# Nanobody mutations against a ribonuclease P protein

The target is the ribonuclease P protein component from the Parcubacteria group.

Target sequence: MLAKKYRLPVQIALKKRYRSLKSSYFSVKILPGDLEYSRFGVVISKKTAKKAVDRNRLKRIVYDLVGTKKDDISVGDYIISILPPAASLSKEALKTELLKLLT

Starting nanobody, numbered sequentially along the chain: EVQLLESGGGEVQPGGSLRLSCAASGFTIDDADMSWYRQAPGKQREWVSVIDSQGFTHYAESVKGRFTISRDNAKNTLYLQMSSLRAEDTAVYYCAREYIDDDLFLTISWGQGTLVTVKP

Modelled complex:
Amino acid sequence: MLAKKYRLPVQIALKKRYRSLKSSYFSVKILPGDLEYSRFGVVISKKTAKKAVDRNRLKRIVYDLVGTKKDDISVGDYIISILPPAASLSKEALKTELLKLLT
Amino acid sequence: EVQLLESGGGEVQPGGSLRLSCAASGFTIDDADMSWYRQAPGKQREWVSVIDSQGFTHYAESVKGRFTISRDNAKNTLYLQMSSLRAEDTAVYYCAREYIDDDLFLTISWGQGTLVTVKP
């Protein structure tokens, strides 16, 4: 579980300059942070998962991963979008694919 | 309402070039991340390239150095210049708009696709 201080206020962050990274499963916006640690926001499409419980499960997997791996990722602010193909991935494949993009 | 219309697909020899176009309406093309995807027969749709709202580009490893994404804001049109085409590039190519709305949901809009066939 990712502590609140590492949670990015996405609406405010979207107003800033960013650079995009992408794969078939994730879209990531990287922003310059003004802190000595990274912050993460996770967004998802209703088309990735129709039920809110399923969307929240996918978001929790991502938040748990970045919380565990934040020291291995360059410091910055991150908006991570979970794309529809990611819904068919196992938990372990989802983690592997996201780490490939972030590192 | 967002609409995306791809064109420029066709048949080409290996090593050849094609330029795909995606005419956009219902939004300004530089207000969102714009991507190309492709889907080969029997395979899942895969991401090819993105140009973000700031103009920065990123490419899938399989197309780096061969494909160039660009846009023309005056024409509201996204492009994919493909060169050094290979048989494995044969696919239906789709234009996509990715946008994070005010409720913080990701919305993806798709075009109809344009077929690229690289003949042996």
């Amino acid at each position: 579980m990712l502590a609140k201080k590492y949670r990015l206020p996405v609406q405010i962050a979207l107003k800033k300059r960013y650079r995009s990274l992408k794969s078939s499963y994730f879209s990531v916006k990287i922003l310059p942070g003004d802190l000595e640690y990274s912050r993460f926001g996770v967004v998802i499409s209703k088309k990735t998962a129709k039920k809110a419980v399923d969307r929240n499960r996918l978001k929790r997997i991502v938040y748990d991963l970045v919380g565990t791996k934040k020291d291995d990722i360059s410091v910055g602010d991150y908006i991570i979008s979970i794309l529809p193909p990611a819904a068919s991935l196992s938990k372990e494949a989802l983690k592997t694919e996201l780490l490939k993009l972030l590192t | 309402e967002v609409q995306l219309l791809e064109s420029g697909g066709g048949e080409v020899q290996p090593g050849g070039s094609l330029r795909l176009s995606c005419a956009a309406s219902g939004f300004t093309i530089d207000d969102a991340d714009m991507s190309w995807y492709r889907q080969a027969p029997g395979k899942q749709r895969e991401w090819v390239s993105v140009i973000d709202s700031q103009g920065f580009t990123h490419y899938a490893e399989s197309v780096k150095g061969r494909f160039t994404i660009s846009r023309d804001n005056a024409k509201n049109t996204l492009y994919l210049q493909m060169s050094s085409l290979r048989a494995e590039d044969t696919a239906v190519y789709y234009c996509a708009r990715e946008y994070i709305d005010d409720d913080l949901f990701l919305t993806i809009s798709w075009g109809q696709g344009t077929l690229v066939t690289v003949k042996p």

Every structure and every effect on binding below is a computational prediction, and none is a measurement.

## 1. F56N

Is F56N, in the binder's CDR2, harmful or helpful? Neither, apparently: predicted binding is about the same, so the starting nanobody remains the working design.

F56 rests against target R19, whereas the smaller asparagine only grazes target Y18, R19 and S20. Hydrogen bonds shift elsewhere: binder D52 replaces D33 as a partner for target S20, and binder S35 replaces Y37 at target K22. The aromatic ring seems dispensable here.

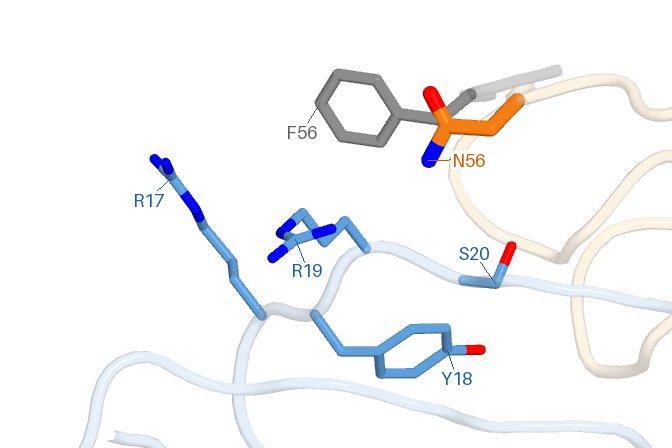
F56N beside target R17, Y18, R19 and S20, with the old side chain in gray, the new one in orange and target residues in blue. Here and below, any dashes link polar atoms that lie close in one sampled model; the discussion ignores those that don't recur across predictions.

## 2. S35R

Does binding rise after S35R in CDR1? No, it is predicted to fall sharply, and serine stays.

The small S35 just brushes target K22. With arginine, the binder cannot be placed reliably, so its contacts are unknown. A long, positive side chain would plausibly both crowd that lysine and repel it.

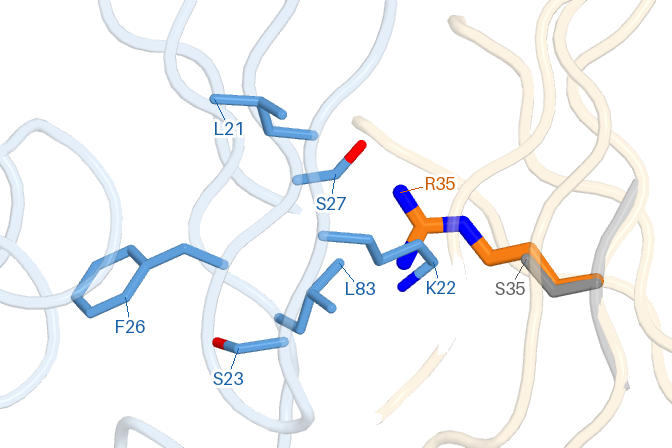
S35R laid onto the working design's pose, near target L21, K22, S23 and S27.

## 3. E98Y

Would you expect E98Y in CDR3 to help this binder engage the target? No, it is predicted to hinder engagement, and we keep glutamate.

E98 forms a salt bridge with target K22 and a hydrogen bond to target S27. The candidate has no dependable bound structure. Tyrosine can hydrogen bond, but it is bulkier and lacks the negative charge that presumably suits the lysine.

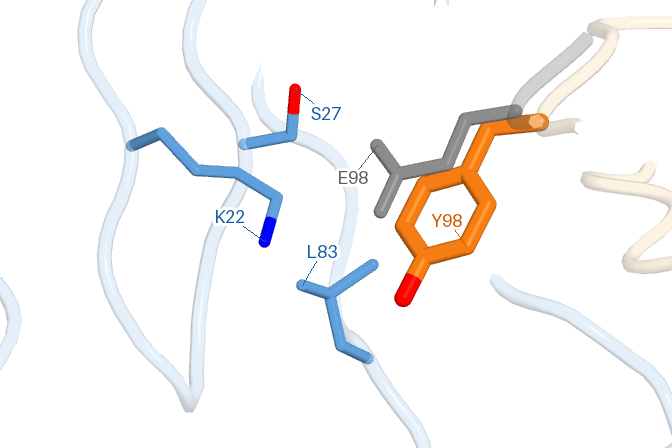
E98Y with target K22, S27 and L83.

## 4. L104N

What does L104N in CDR3 do to affinity for the target? It leaves predicted affinity essentially unchanged, and leucine is retained.

L104 lies against target V10 and Q11, on a helix. Asparagine still meets V10 and adds a hydrogen bond to Q11, while a backbone hydrogen bond to Q11 passes from binder D102 to D101. A polar residue of similar size appears acceptable.

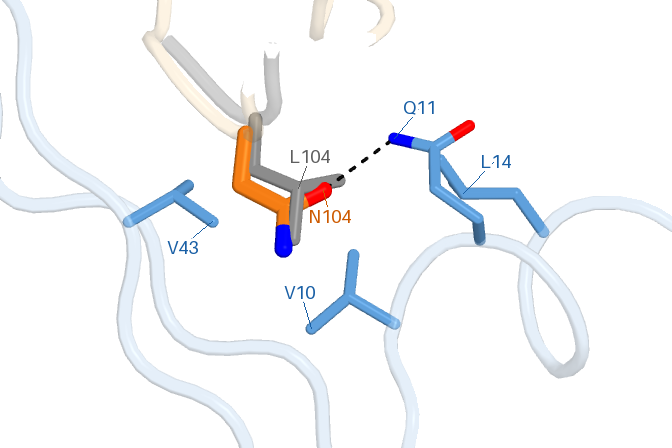
L104N with target V10, Q11, L14 and V43.

## 5. L104Y

Is L104Y helpful or harmful? Harmful, according to the prediction, so it is set aside.

Tyrosine preserves leucine's contacts with target V10 and Q11 and even hydrogen bonds to Q11. However, binder D102 loses its backbone bond to Q11, and binder H58 its bond to the backbone of target K22. Accommodating the ring may disturb the fit elsewhere.

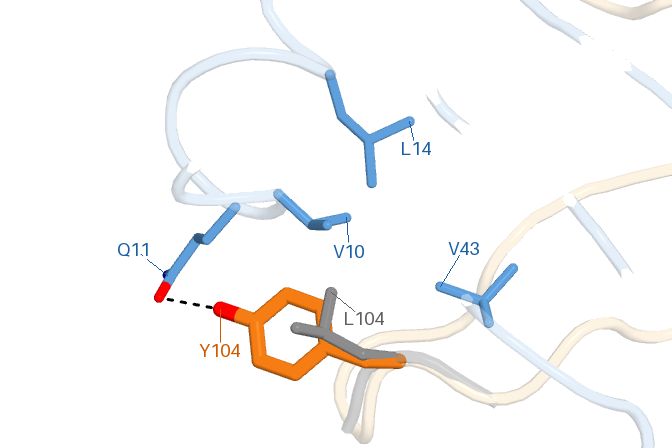
L104Y beside target V10, Q11, L14 and V43.

## 6. E98I

Can you tell whether binding rises after E98I? Computed binding falls, and E98 stays.

Isoleucine can supply neither glutamate's salt bridge to target K22 nor its hydrogen bond to target S27, and the modelled placement is uncertain. Taken with tyrosine, this suggests that the site prefers a charged partner to either a ring or a branched hydrocarbon.

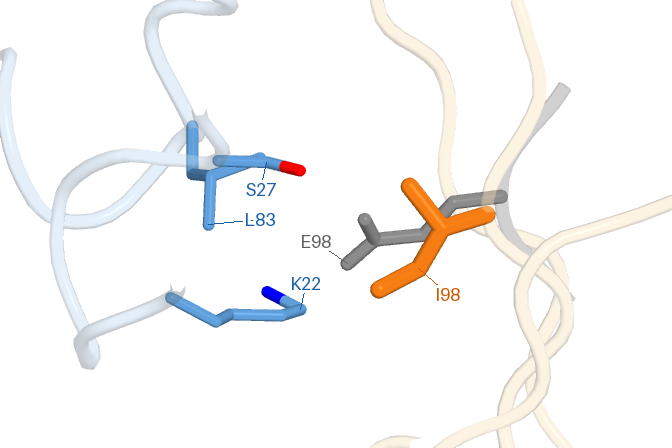
E98I superimposed on the working design's pose, with target K22, S27 and L83.

## 7. Q54N

Should Q54N in CDR2 help the binder engage? Yes, it is predicted to help, and this candidate becomes the working design.

Both residues lean on target R17, but asparagine, shorter by one methylene, also hydrogen bonds to the backbone of target Y18. Binder H58 gains packing against target K22 as well. The shorter side chain probably holds its amide at a better distance from this target loop.

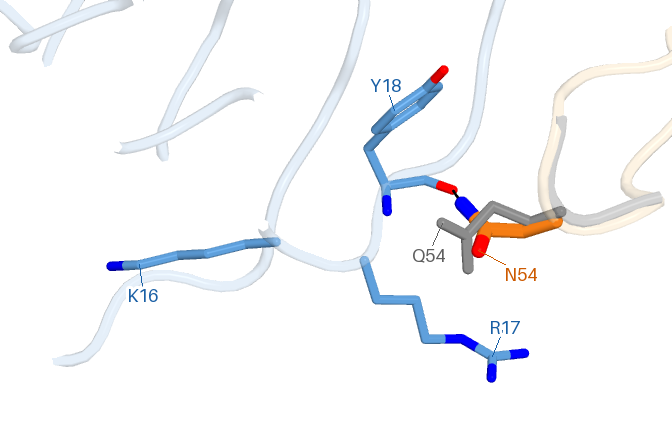
Q54N with target K16, R17 and Y18.

## 8. D52L

Can you tell me what D52L in CDR2 does to affinity? It greatly lowers predicted affinity, so aspartate remains.

D52 nestles against target Y18 and S20 and hydrogen bonds to the S20 backbone, in a strand. Leucine's side chain cannot form that bond and might leave a backbone group unpaired. This remains an inference, since the candidate yields no trustworthy pose.

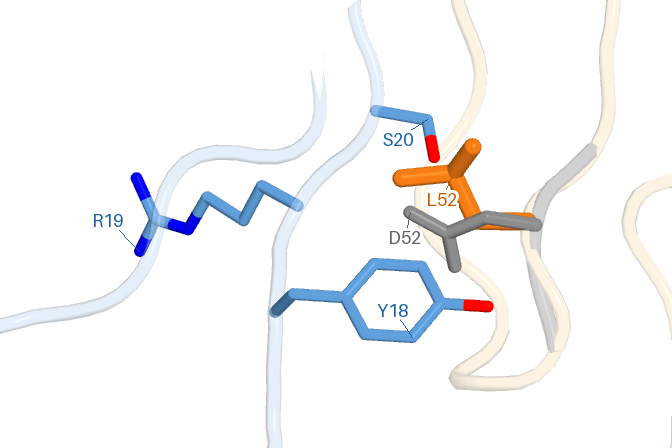
D52L laid onto the working design's pose, beside target Y18, R19 and S20.

## 9. L104F

Does L104F harm or help? It harms modelled binding, and the working design keeps leucine.

Phenylalanine maintains the contacts with target V10 and Q11 and reaches target L14 too. Touching more of the helical surface does not guarantee a better fit, and the contacts alone do not explain the loss.

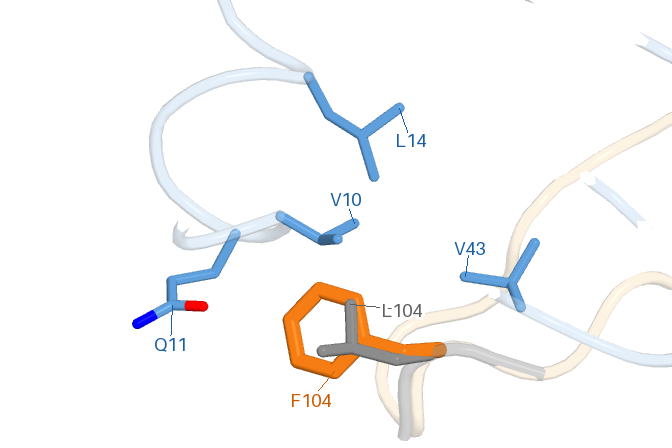
L104F with target V10, Q11, L14 and V43.

## 10. L104H

Will binding rise with L104H? No, it is expected to fall, and the mutation is dropped.

Histidine meets target V10 and Q11 just as leucine does, so the clue must come from comparison. Tyrosine, phenylalanine and histidine all do worse, while asparagine holds level. Position 104 seems to tolerate polarity more readily than a rigid ring.

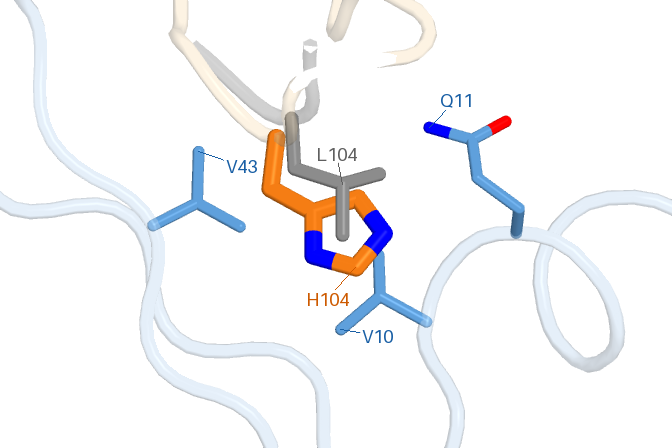
L104H with target V10, Q11 and V43.

## 11. D52T

Would you expect D52T to aid engagement? No, the prediction is that it hinders it, and D52 stays.

Threonine still sits against target Y18 and S20 but lacks aspartate's hydrogen bond to the S20 backbone. Binder W47 also loses its backbone bond to target S24, and binder H58 its packing against target K22. A hydroxyl on a short, branched side chain appears a poor substitute for the carboxylate.

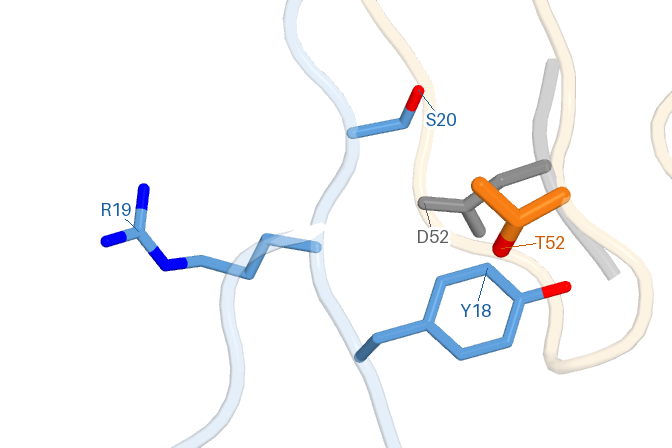
D52T with target Y18, R19 and S20.

## 12. D102S

What happens to affinity with D102S in CDR3? Predicted affinity rises, and S102 joins N54 in the working design.

Before the mutation, D102 only skims target Q11. With serine, the backbone hydrogen bonds to Q11, as it does in the starting nanobody. Because the bond comes from the main chain, the benefit may be indirect: a small, neutral side chain could let the loop settle against the helix.

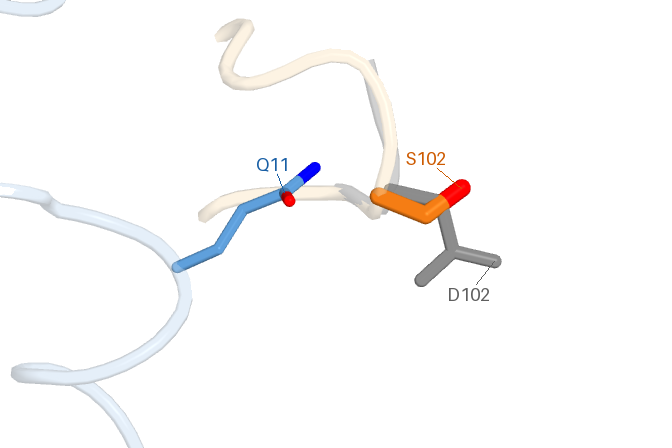
D102S beside target Q11.

## 13. F56D

Is F56D harmful or helpful? Harmful, by the computed result, so phenylalanine stays.

F56 now lies against target R17 and R19. Aspartate might look like a natural partner for arginines, yet it makes no lasting target contact, and binder H58 stops packing against target L21. Since neutral asparagine is tolerated in the starting design, the trouble may be extra negative charge near binder D52.

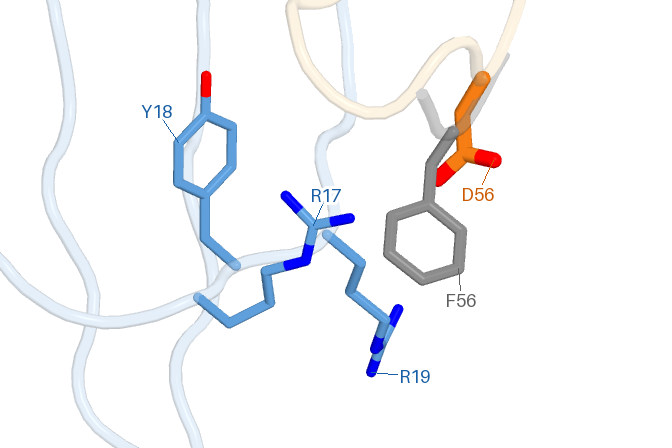
F56D with target R17, Y18 and R19.

## 14. D52L

With S102 in place, does binding rise after D52L? No, it drops steeply in the prediction, and the working design is unchanged.

Aspartate's fit against target Y18 and S20, including its bond to the S20 backbone, gives way to a complex too uncertain to interpret. The gain in CDR3 apparently cannot make up for this change in CDR2.

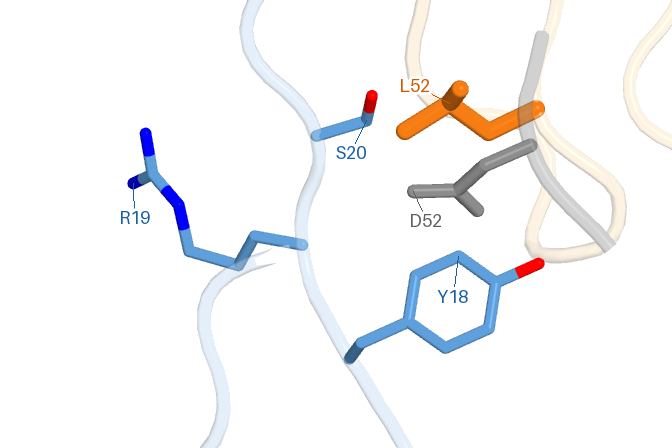
D52L beside target Y18, R19 and S20.

## 15. D52V

Should D52V help the binder engage the target? No, it is expected to hinder engagement severely, and we keep aspartate.

Valine touches target Y18 but gives up the packing and backbone bond at target S20. Hydrogen bonds also vanish from binder D33, S53 and H58 to target S20, Y18 and K22, respectively. Threonine has nearly the same shape and costs less, though in an earlier working design, which suggests that polarity matters here.

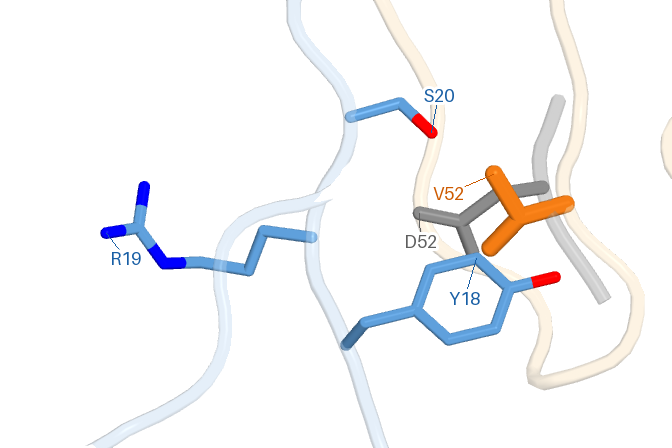
D52V with target Y18, R19 and S20.

## 16. L106I

What would you say L106I in CDR3 does to affinity? It raises modelled affinity and is carried forward with N54 and S102.

Both residues pair backbone to backbone with target I44 and press against target S45 and S81. Isoleucine gives up a backbone hydrogen bond to S45 but adds packing with target I44 and L83, while binder D52 gains contact with target R19. Branching close to the main chain favors extended conformations, which may suit a residue lying alongside a target strand.

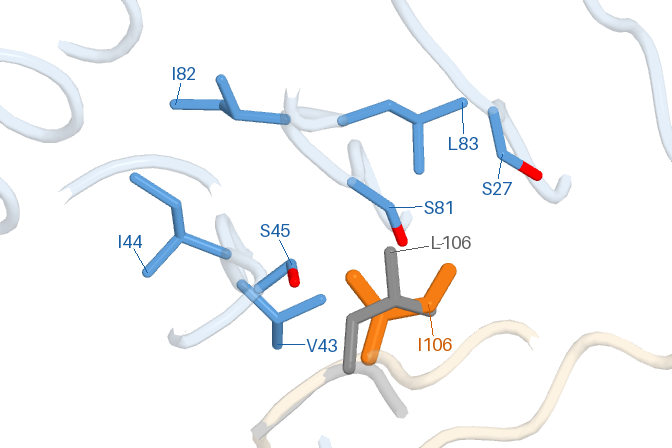
L106I with target V43, I44, S45, S81 and L83.

## 17. F56D

Alongside I106, is F56D helpful or harmful? Very harmful, the prediction says, and it is not kept.

Here F56 covers target R19, S20 and L21, while aspartate finds no stable partner. Binder D52 loses its contact with target R19 and trades its bond to the S20 backbone for one to the side chain. The ring's broader footprint and the disturbance of D52 may explain the larger penalty in this setting.

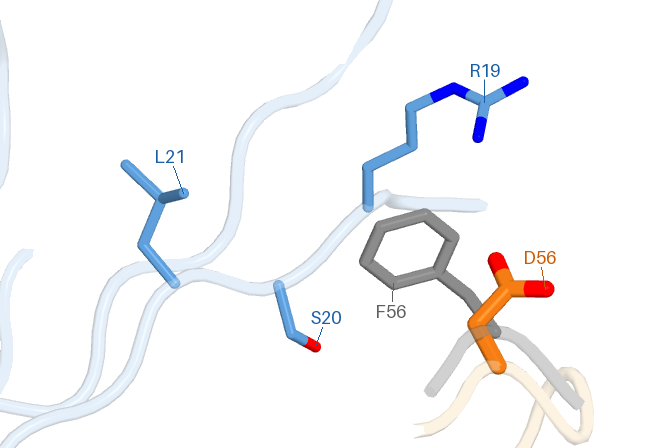
F56D with target R19, S20 and L21.

## 18. D103P

Does binding go up after D103P in CDR3? No, computed binding goes down, so D103 remains.

Aspartate has no persistent target contact, whereas proline rests on target Q11. Farther away, some contacts form, but binder D52 loses its hold on target R19 and the S20 backbone, and binder D33 its bond to S20. Proline restricts the main chain, so it may shift how the whole binder sits.

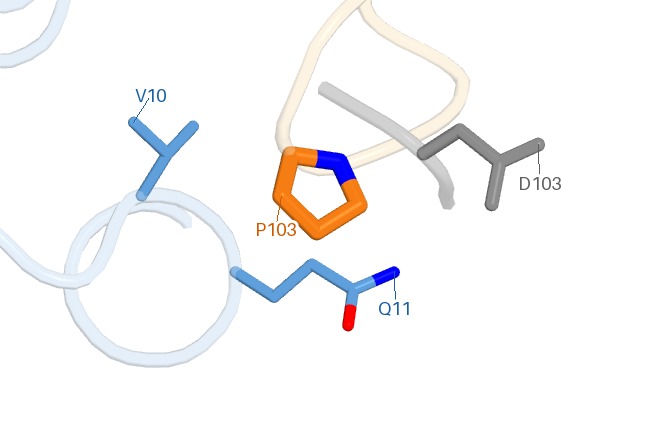
D103P near target V10 and Q11, with the earlier binder laid onto the new pose.

## 19. D52L

Would you expect D52L to help once I106 is present? No, it is predicted to hinder engagement greatly, and aspartate is retained.

Leucine lies against target Y18, R19 and S20, as aspartate does, but without the hydrogen bond to the S20 backbone. Binder D33 loses its bond to S20, and binder N54 and F56 their packing with target R17 and R19. Filling the space appears to be no replacement for the polar bond.

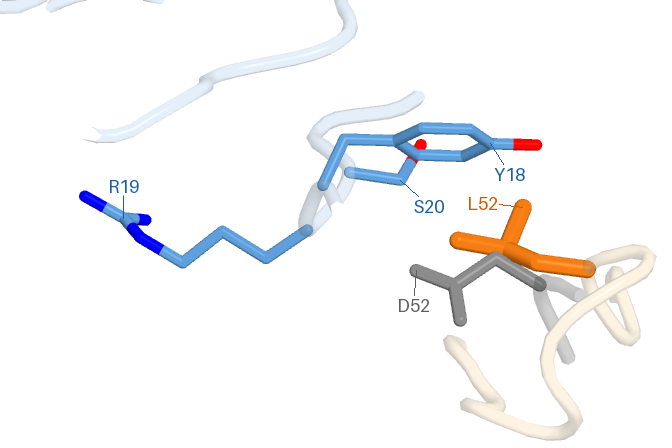
D52L with target Y18, R19 and S20.

## What this target wants from a binder

The best design carries Q54N+D102S+L106I and is predicted to bind far better than the start, with a confidently modelled interface.

Final sequence: EVQLLESGGGEVQPGGSLRLSCAASGFTIDDADMSWYRQAPGKQREWVSVIDSNGFTHYAESVKGRFTISRDNAKNTLYLQMSSLRAEDTAVYYCAREYIDSDLFITISWGQGTLVTVKP

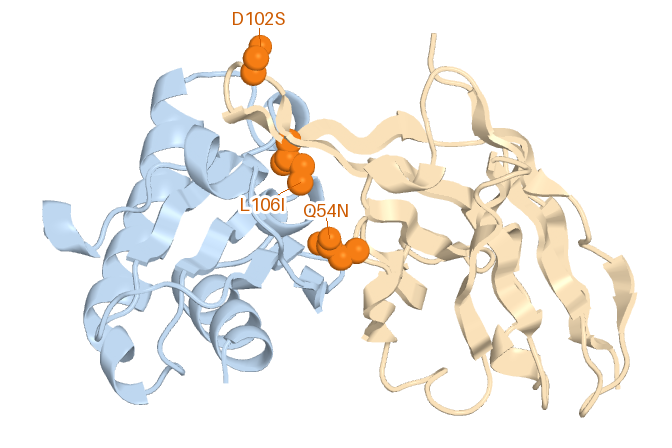
The whole final complex, with the target in pale blue, the binder in pale orange and the side chains of Q54N+D102S+L106I as orange spheres.

Along target R17 to K22, the predictions favor short polar side chains that can bond to the backbone: aspartate at binder position 52 above all, and asparagine at 54. They also favor glutamate at 98, facing target K22. Phenylalanine serves well at 56, although asparagine matches it in the starting design.

In CDR3, they favor serine at 102 and a modestly sized leucine or asparagine at 104 against the target helix, with isoleucine at 106 beside target I44 and L83. Binder D33, Y37, W47, V50, S53, H58, I100 and F105 complete the modelled interface, but their preferences are untested.

The predictions argue against leucine, valine or threonine at 52, arginine at 35, aspartate at 56, tyrosine or isoleucine at 98, proline at 103 and aromatic rings at 104.